# An antibody Fv against a Colwellia DUF4878 protein

Target sequence: MSEKQVATSFFNAIYNEKDIDKAIALSSADFKKEIEKYHTASNVARRLFNMSFDSVSLHTSAKKKQILDNYNIQVTMMIQFTGKRDGNSYKDYKKILLIKNKDQWLVDKLVED

Starting Fv: VH: EVQLVQSGAEVKKPGASVKVSCKASGYTFTDYYIYWVRQAPGQGLEWIGEIFPLPGSSNFNEKFKSRATLTVDTSTSTAYLELSSLRSEDTAVYYCARIGNEAYWGQGTLVTVSS VL: DIQMTQSPSSLSASVGDRVTITCKASQNIYNELAWFQQKPGKAPKGLIRSASTLLSGVPSRFSGSGSGTDFTLTISSLQPEDFATYYCQQLLSLPLTFGQGTKVEIK

In silico complex, binder last:
């Protein structure tokens, strides 16, 4: 899976599927520990991301690639959320870091601005 | 070993307040929510609210929001539930719980409200 | 608020029986449902999270299934220590709400 596919699958699991185990499987060991604190996908959305939707469309945008060592690569990516809550339309954005571990892209952390 | 140890039983008069403590051990206190649940005699479970110890943010069942306060003391790894303006229907066992991939519950605190 | 309705309210069964308890949500809660066991005078004990994921230390005779609005807790071979009241809880939205409970008794 590409870094874009991993990022969209992760947030789709949280917001549209309500499947925290799928979100955990797409996460690094460190991010898994953070997500597990919240118990449910809905609580991750509410508490970790402070952003709730009834359903969302996800669009990847702006990314910054960094080569850490040898071929260890990380990507900072902006994800656009377009969705509805209580009948009103909202747009929001989250910035995330993805890392590549043994040819597998994983969501590693929420990047704060 | 994860443990949640609650304060002892309380007897209160209507209109009083009660403060129940829940001391956590065996894990990083600031990493997990503490849930508060009560159970009136012979009845089911009712969620009161939750608190995340750092930064101490809480959410409440609207039924309790005007009378309940959730706090933590991170230096002693202790969570507190304070319920004010007590009535006889507040007579219940009050539980704290840490719920995640594993679930841990305190032993419960009986609060009896009688005149 | 999301209402959780359990069925039956009580049942009697023998050791070795297969026991099935159902829980119905008033709206779609996806898989954000937990099951708890409570014995008289004791705190609840977690059994299952995410509708079907067994918590650590819970015997494999317990299983959960379902999604959306209809959920089932199954005990494949009832043991003497399983006589208790069982609760479901939805975790999709606040306030978190429990079913009314199902009491499992030995004949």

The target was a DUF4878 domain-containing protein from an unclassified Colwellia, possibly just one domain of it. Its site comprised a loop, Y38 to T40, the flanking helices, and a nearby patch around K18 and D21. Binder residues are marked heavy or light, and numbering is sequential along each chain. All structures and outcomes here were computed, and none was measured.

In the starting model, heavy D31, heavy E50 and light R49 formed salt bridges with target K37, R47 and D21, respectively. Heavy CDR3 met target E36 and H39, while light CDR1 and CDR3 covered target K18, T40, S42 and R46. Each candidate was made from, and compared with, the best design so far, called the parent.

## The CDR3 loops

Our model estimated that heavy G100A + light L92D diminished binding. In the parent, the backbone of heavy G100 hydrogen-bonded to target H39, while light L92 lay against target K18 and bonded through its backbone to R46. The candidate could not be placed reliably, so its contacts offered no explanation. The starting design remained the parent.

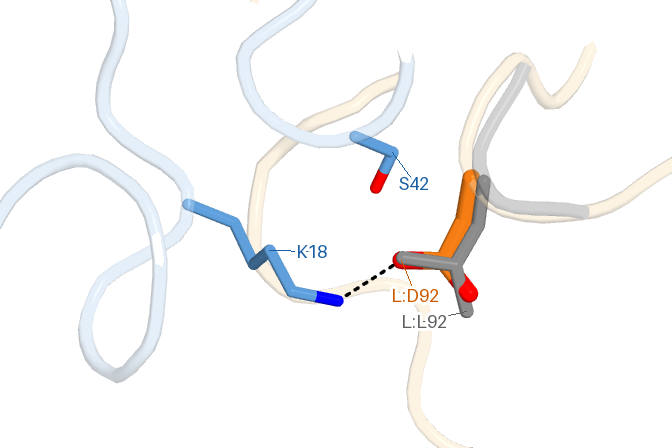
Light L92D beside target K18 and S42, with the old side chain gray, the new one orange and target residues blue. Throughout, dashed lines are the polar contacts of just the one model drawn; the text goes by what most predictions agree on, which may be fewer bonds.

With the parent as the baseline, heavy N101L + light L91Q greatly raised predicted affinity. Heavy N101 had touched and hydrogen-bonded to target E36. Leucine stayed against E36, reached I20, and made backbone-to-backbone hydrogen bonds with E36 and Y38. Light Q91 kept the old contact with target T40, adding a backbone hydrogen bond to it and a contact with H39. Meanwhile, target H39 lost its bond to heavy G100 and its contact with light R49. Covering the nonpolar I20 and pairing backbone groups probably outweighed those losses, although neither mutation was tested alone. This candidate became the parent.

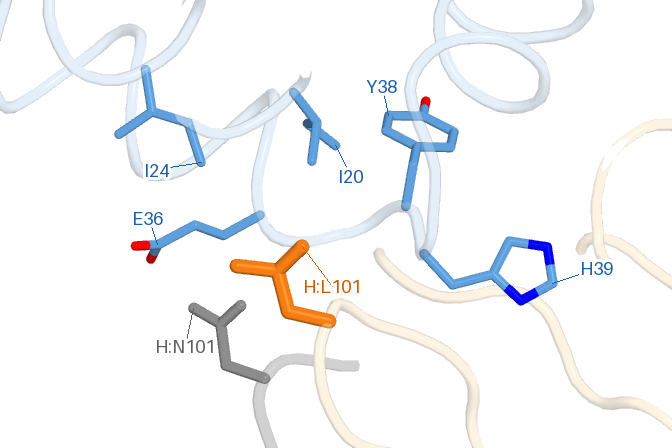
Heavy N101L among target I20, I24, E36, Y38 and H39.

## The heavy-chain side of the interface

For heavy Y33A + heavy S57D, the computed verdict was improved binding. Heavy Y33 had rested against target Y38 and R47 and hydrogen-bonded to R47. Alanine gave up those contacts, and heavy F52 settled against R47 instead. Heavy position 57 had no lasting contact as either serine or aspartate. Removing the ring may have let the surfaces fit differently, though the added negative charge could also have mattered. Both mutations were carried forward.

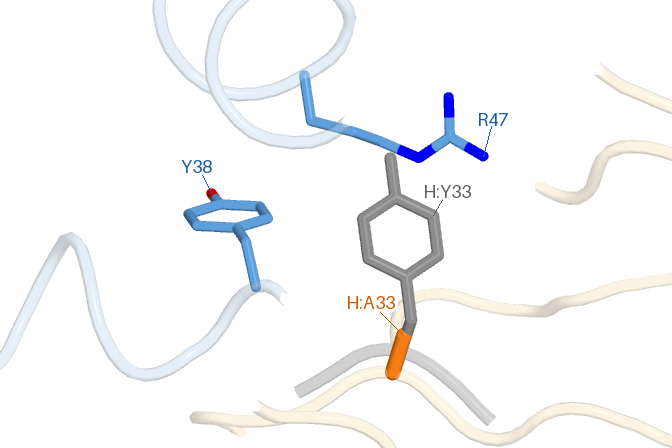
Heavy Y33A beside target Y38 and R47.

Our model estimated that heavy Y32R + light L94V sharply diminished binding, and the parent was kept. There, heavy Y32 lay against target K37 and light L94 against target R46. The candidate had no dependable pose. Arginine may have been repelled by the lysine, or the shorter valine may have fallen short of R46.

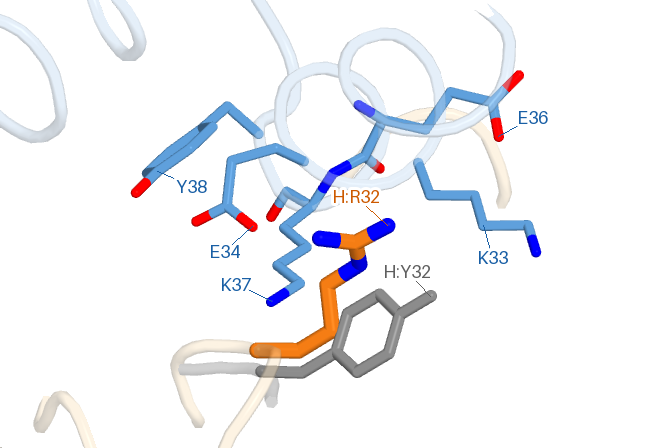
Heavy Y32R, laid onto the parent's pose, near target K33, E34, E36, K37 and Y38.

Relative to the parent, heavy G100Q + heavy L101Y greatly lowered predicted affinity. Heavy G100 had skimmed target E36 through H39, next to where heavy L101 met I20 and the target backbone. No trustworthy arrangement emerged for the candidate. Both mutations added bulk, so crowding was a plausible cause, and neither was retained.

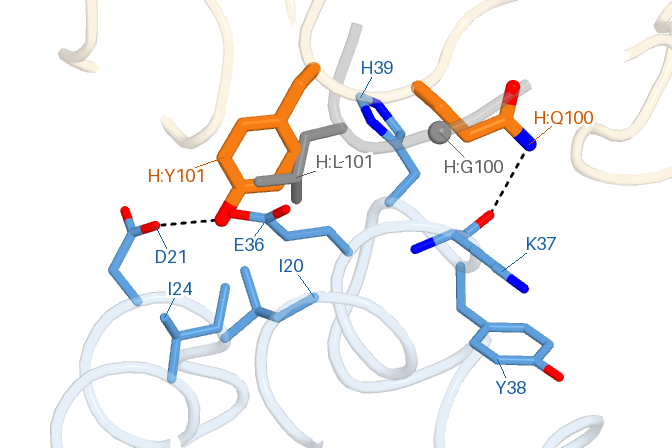
Heavy G100Q + heavy L101Y with target I20, D21, I24 and E36 through H39.

The predicted verdict on heavy D31Y + heavy Y35F was much weaker binding. Heavy Y31 only grazed target K37, where aspartate had formed a salt bridge. Heavy F35 still touched target H39 but lacked the hydroxyl that had hydrogen-bonded to it. Heavy I99 also lost H39, and heavy L101 lost its backbone bonds. Each mutation removed a polar interaction, so either could have been costly, and the parent stayed.

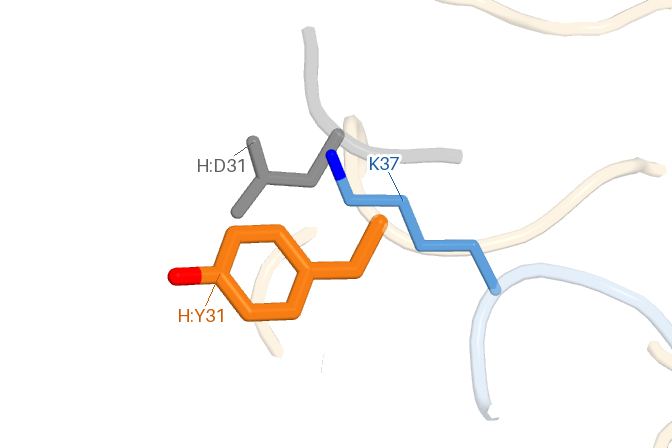
Heavy D31Y beside target K37.

## Light CDR1 and the surroundings of target H39

By our model's estimate, light Y30G + light E32D diminished binding severely, and both were dropped. Glycine lost the tyrosine's contact with target K18. Light E32 had touched target K18, T40 and S42, hydrogen-bonding to S42 and to the backbone of A41 and S42, whereas aspartate kept only the T40 contact. Carboxylates suit the exposed backbone amides at the start of a helix, and the shorter one probably could not reach them. Light N31 also lost its bond to the K18 backbone. New contacts from heavy L101 to target H39 and from light T53 to target D21 did not compensate.

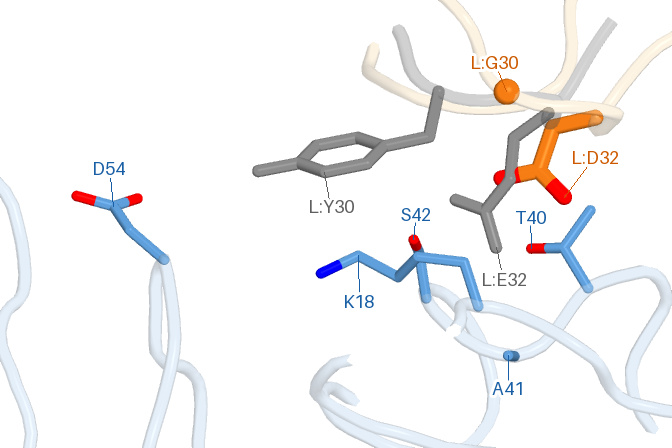
Light Y30G + light E32D with target K18, T40, A41, S42 and D54.

Against the same parent, heavy I99F + light E32R lowered predicted affinity steeply and was set aside. Heavy I99 had touched target H39, and light E32 had bonded to A41 and S42, but the candidate's placement was too uncertain to read. Arginine cannot accept hydrogen bonds as glutamate does, and it would bring positive charge near target K18, making it a reasonable suspect.

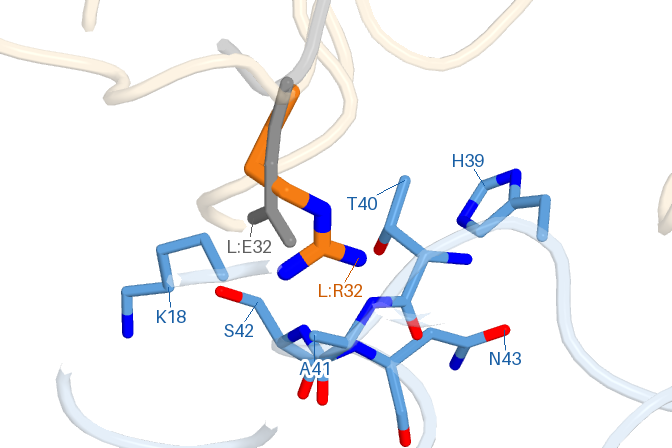
Light E32R, laid onto the parent's pose, near target K18 and H39 through N43.

For heavy Y35R + heavy I99T, computed binding worsened greatly, so the parent stood. Both positions still touched target H39, and arginine hydrogen-bonded to it as tyrosine had. Heavy T99 even added a bond to the target K37 backbone, and heavy G100 regained its bond to H39. However, heavy L101 lost its bond to target Y38, and light N31 its bond to K18. These exchanges did not clearly explain so large a drop, though confining a charged arginine may have been costly.

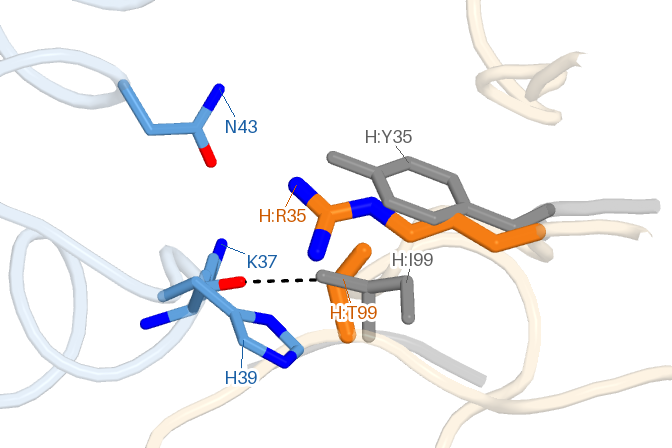
Heavy Y35R + heavy I99T with target K37, H39 and N43.

Our model estimated that heavy S58T + light Q91D strongly diminished binding, and neither was kept. Heavy position 58 made no persistent contact before or after. Light D91, like glutamine, touched target H39 and T40 and made the backbone bond to T40. The contacts therefore left the result unexplained. One possibility was the cost of stripping water from a carboxylate that gained no salt bridge.

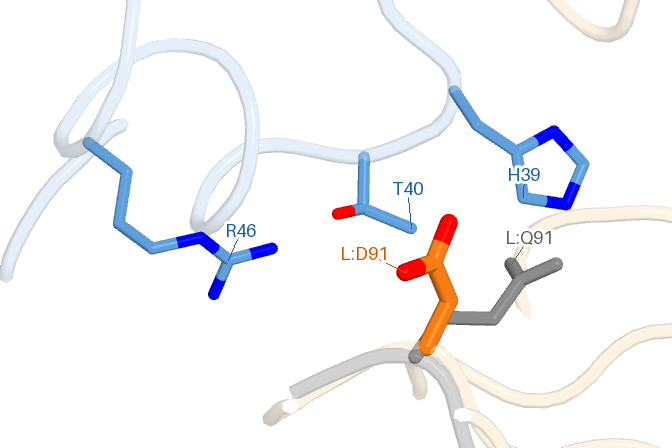
Light Q91D beside target H39, T40 and R46.

Compared with the parent, heavy Y35F + heavy G100D greatly lowered predicted affinity and was discarded. Phenylalanine again touched target H39 without hydrogen-bonding to it. Heavy D100, like glycine, only brushed target E36 through H39. As in the earlier candidate carrying heavy Y35F, heavy I99 lost H39 and heavy L101 lost its backbone bonds. The repetition pointed toward the missing hydroxyl, although an acid near target E36 could also have hurt.

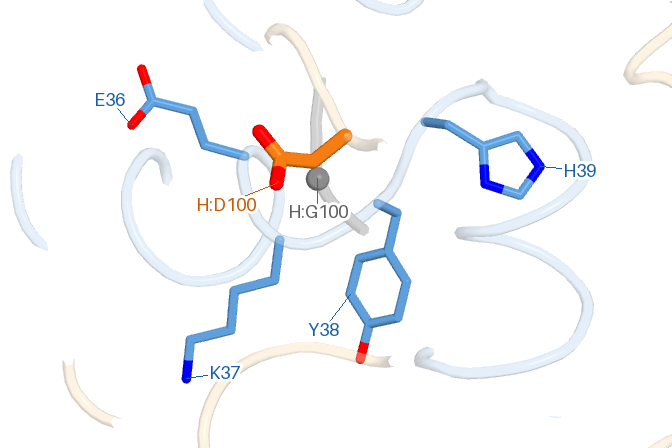
Heavy G100D beside target E36, K37, Y38 and H39.

## The light-chain loops near target K18

The computed verdict on heavy N59K + light S50N was roughly steady binding. Heavy position 59 had no regular target partner in either form. Light position 50 traded a faint contact with target I20 for faint ones with K18, D19 and D21. Heavy F52 gained contact with target Y38, and light L92 with K18, without evident benefit. The mutated positions seemed peripheral, and the parent was retained.

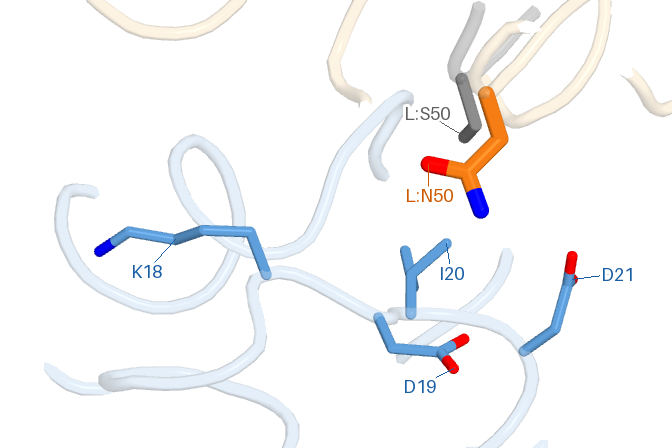
Light S50N near target K18, D19, I20 and D21.

Our model estimated that light Y30F + light L92D left binding about the same, so neither was adopted. Phenylalanine preserved the contact with target K18, suggesting that the ring sufficed there. Light D92 kept the backbone bond to target R46 and added a hydrogen bond to S42, while light N31 lost its bond to K18. This tolerance cast some suspicion on heavy G100A in the first candidate, although the parents differed.

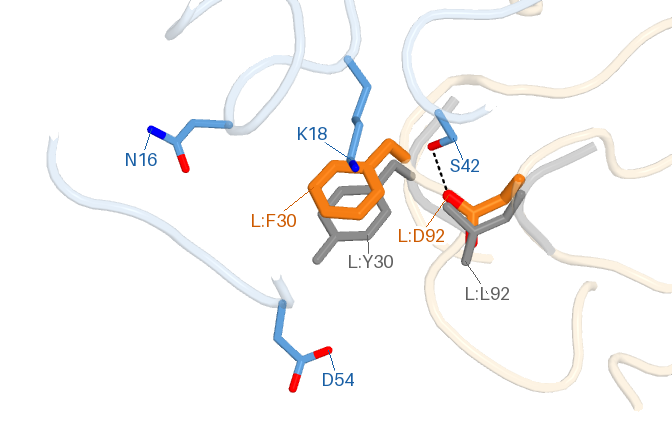
Light Y30F + light L92D with target N16, K18, S42 and D54.

With the parent as the baseline, light E32P + light L94Y lowered predicted affinity sharply and was rejected. The model found no convincing placement. Proline could not reproduce the glutamate's hydrogen bonds to target A41 and S42 and may have distorted the loop. Tyrosine may also have fitted poorly where light L94 had met target R46.

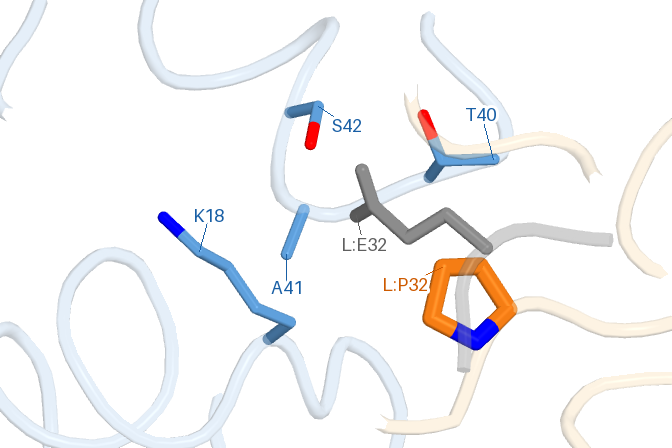
Light E32P beside target K18, T40, A41 and S42.

## Heavy CDR3 and its neighbours

For heavy I99Y + heavy G100S, predicted binding held about steady, and the parent stayed. Tyrosine took over the isoleucine's contact with target H39, and serine rested against K37, which glycine had only skimmed. Heavy L101 lost its backbone bonds to target E36 and Y38, so those bonds were apparently dispensable or compensated here. Tolerance of a ring at heavy position 99 also strengthened the earlier suspicion of light E32R.

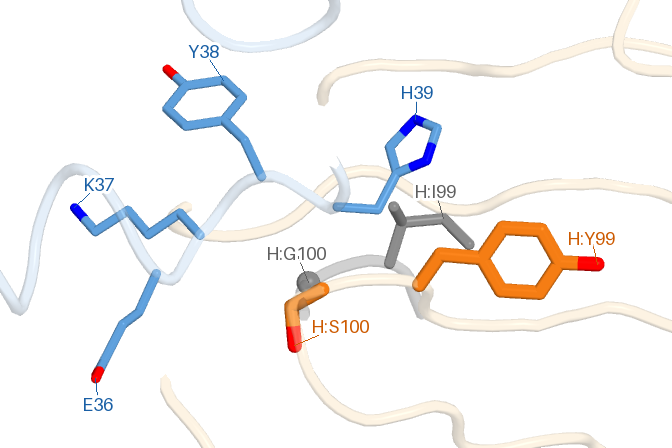
Heavy I99Y + heavy G100S with target E36, K37, Y38 and H39.

Our model estimated that light R49S + light S50T greatly diminished binding, and both were left behind. Serine gave up the framework arginine's salt bridge with target D21 and merely grazed H39, while light T50 lost the faint contact with I20. Heavy L101 lost both target I20 and its backbone bonds. Renewed contacts from heavy G100 to target H39 and from light L92 to K18 were not enough. The salt bridge may have helped hold this part of the target against heavy CDR3.

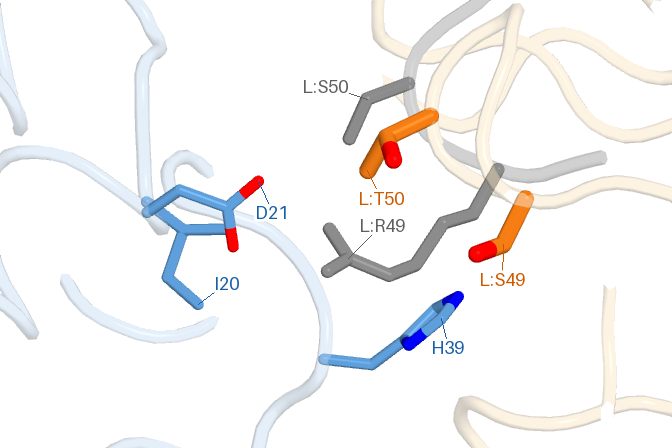
Light R49S + light S50T with target I20, D21 and H39.

Relative to the parent, heavy Y32L + heavy G100S lowered predicted affinity and was not carried forward. Leucine kept the tyrosine's contact with target K37, and serine, like glycine, only brushed E36 through H39. Heavy L101 gained target H39 but lost its backbone bonds. Since heavy G100S and the same loss had been tolerated alongside heavy I99Y, either the ring at heavy position 32 mattered or heavy Y99 had offset a cost of the serine.

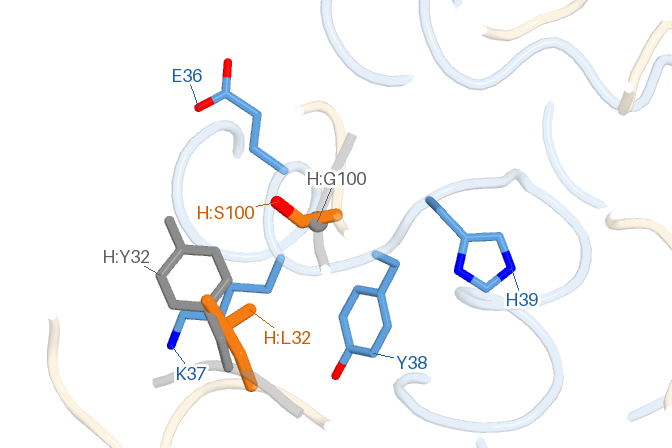
Heavy Y32L + heavy G100S with target E36, K37, Y38 and H39.

## The interface as a whole

The best design carried heavy Y33A + heavy S57D + heavy N101L + light L91Q. It was predicted to bind far better than the starting Fv, and its interface was modelled with confidence.

Final Fv: VH: EVQLVQSGAEVKKPGASVKVSCKASGYTFTDYAIYWVRQAPGQGLEWIGEIFPLPGDSNFNEKFKSRATLTVDTSTSTAYLELSSLRSEDTAVYYCARIGLEAYWGQGTLVTVSS VL: DIQMTQSPSSLSASVGDRVTITCKASQNIYNELAWFQQKPGKAPKGLIRSASTLLSGVPSRFSGSGSGTDFTLTISSLQPEDFATYYCQQQLSLPLTFGQGTKVEIK

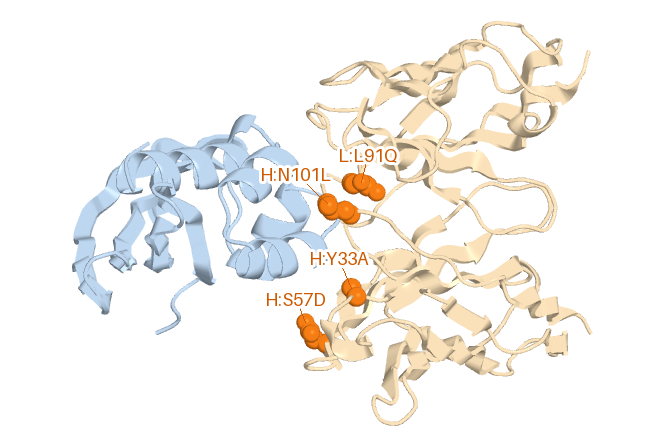
The final complex, with the target pale blue, the binder pale orange and the side chains that differ from the start as orange spheres.

The predictions favored a binder that surrounded target H39 and T40 with uncharged side chains: a hydrogen-bonding tyrosine at heavy 35, isoleucine or possibly tyrosine at heavy 99, glutamine at light 91 and leucine at light 96. Beside these, they favored a small residue at heavy 100, most safely glycine, and a leucine at heavy 101 that reached target I20.

Around that centre, the favored design offered a full-length glutamate at light 32 to target A41 and S42, arginine at light 49 to target D21, and aspartate and tyrosine at heavy 31 and 32 to target K37. Nonpolar surfaces met the other long basic side chains, with a ring at light 30 on target K18, light L94 on R46, and heavy F52 on R47 alongside a small residue at heavy 33.

The predictions disfavored candidates that put new charges around target H39, enlarged heavy 100 and 101 together, removed the heavy Y35 hydroxyl, replaced light E32, or broke the salt bridges to target D21 and K37. Because every mutation came with a partner, each single-position preference remained an inference.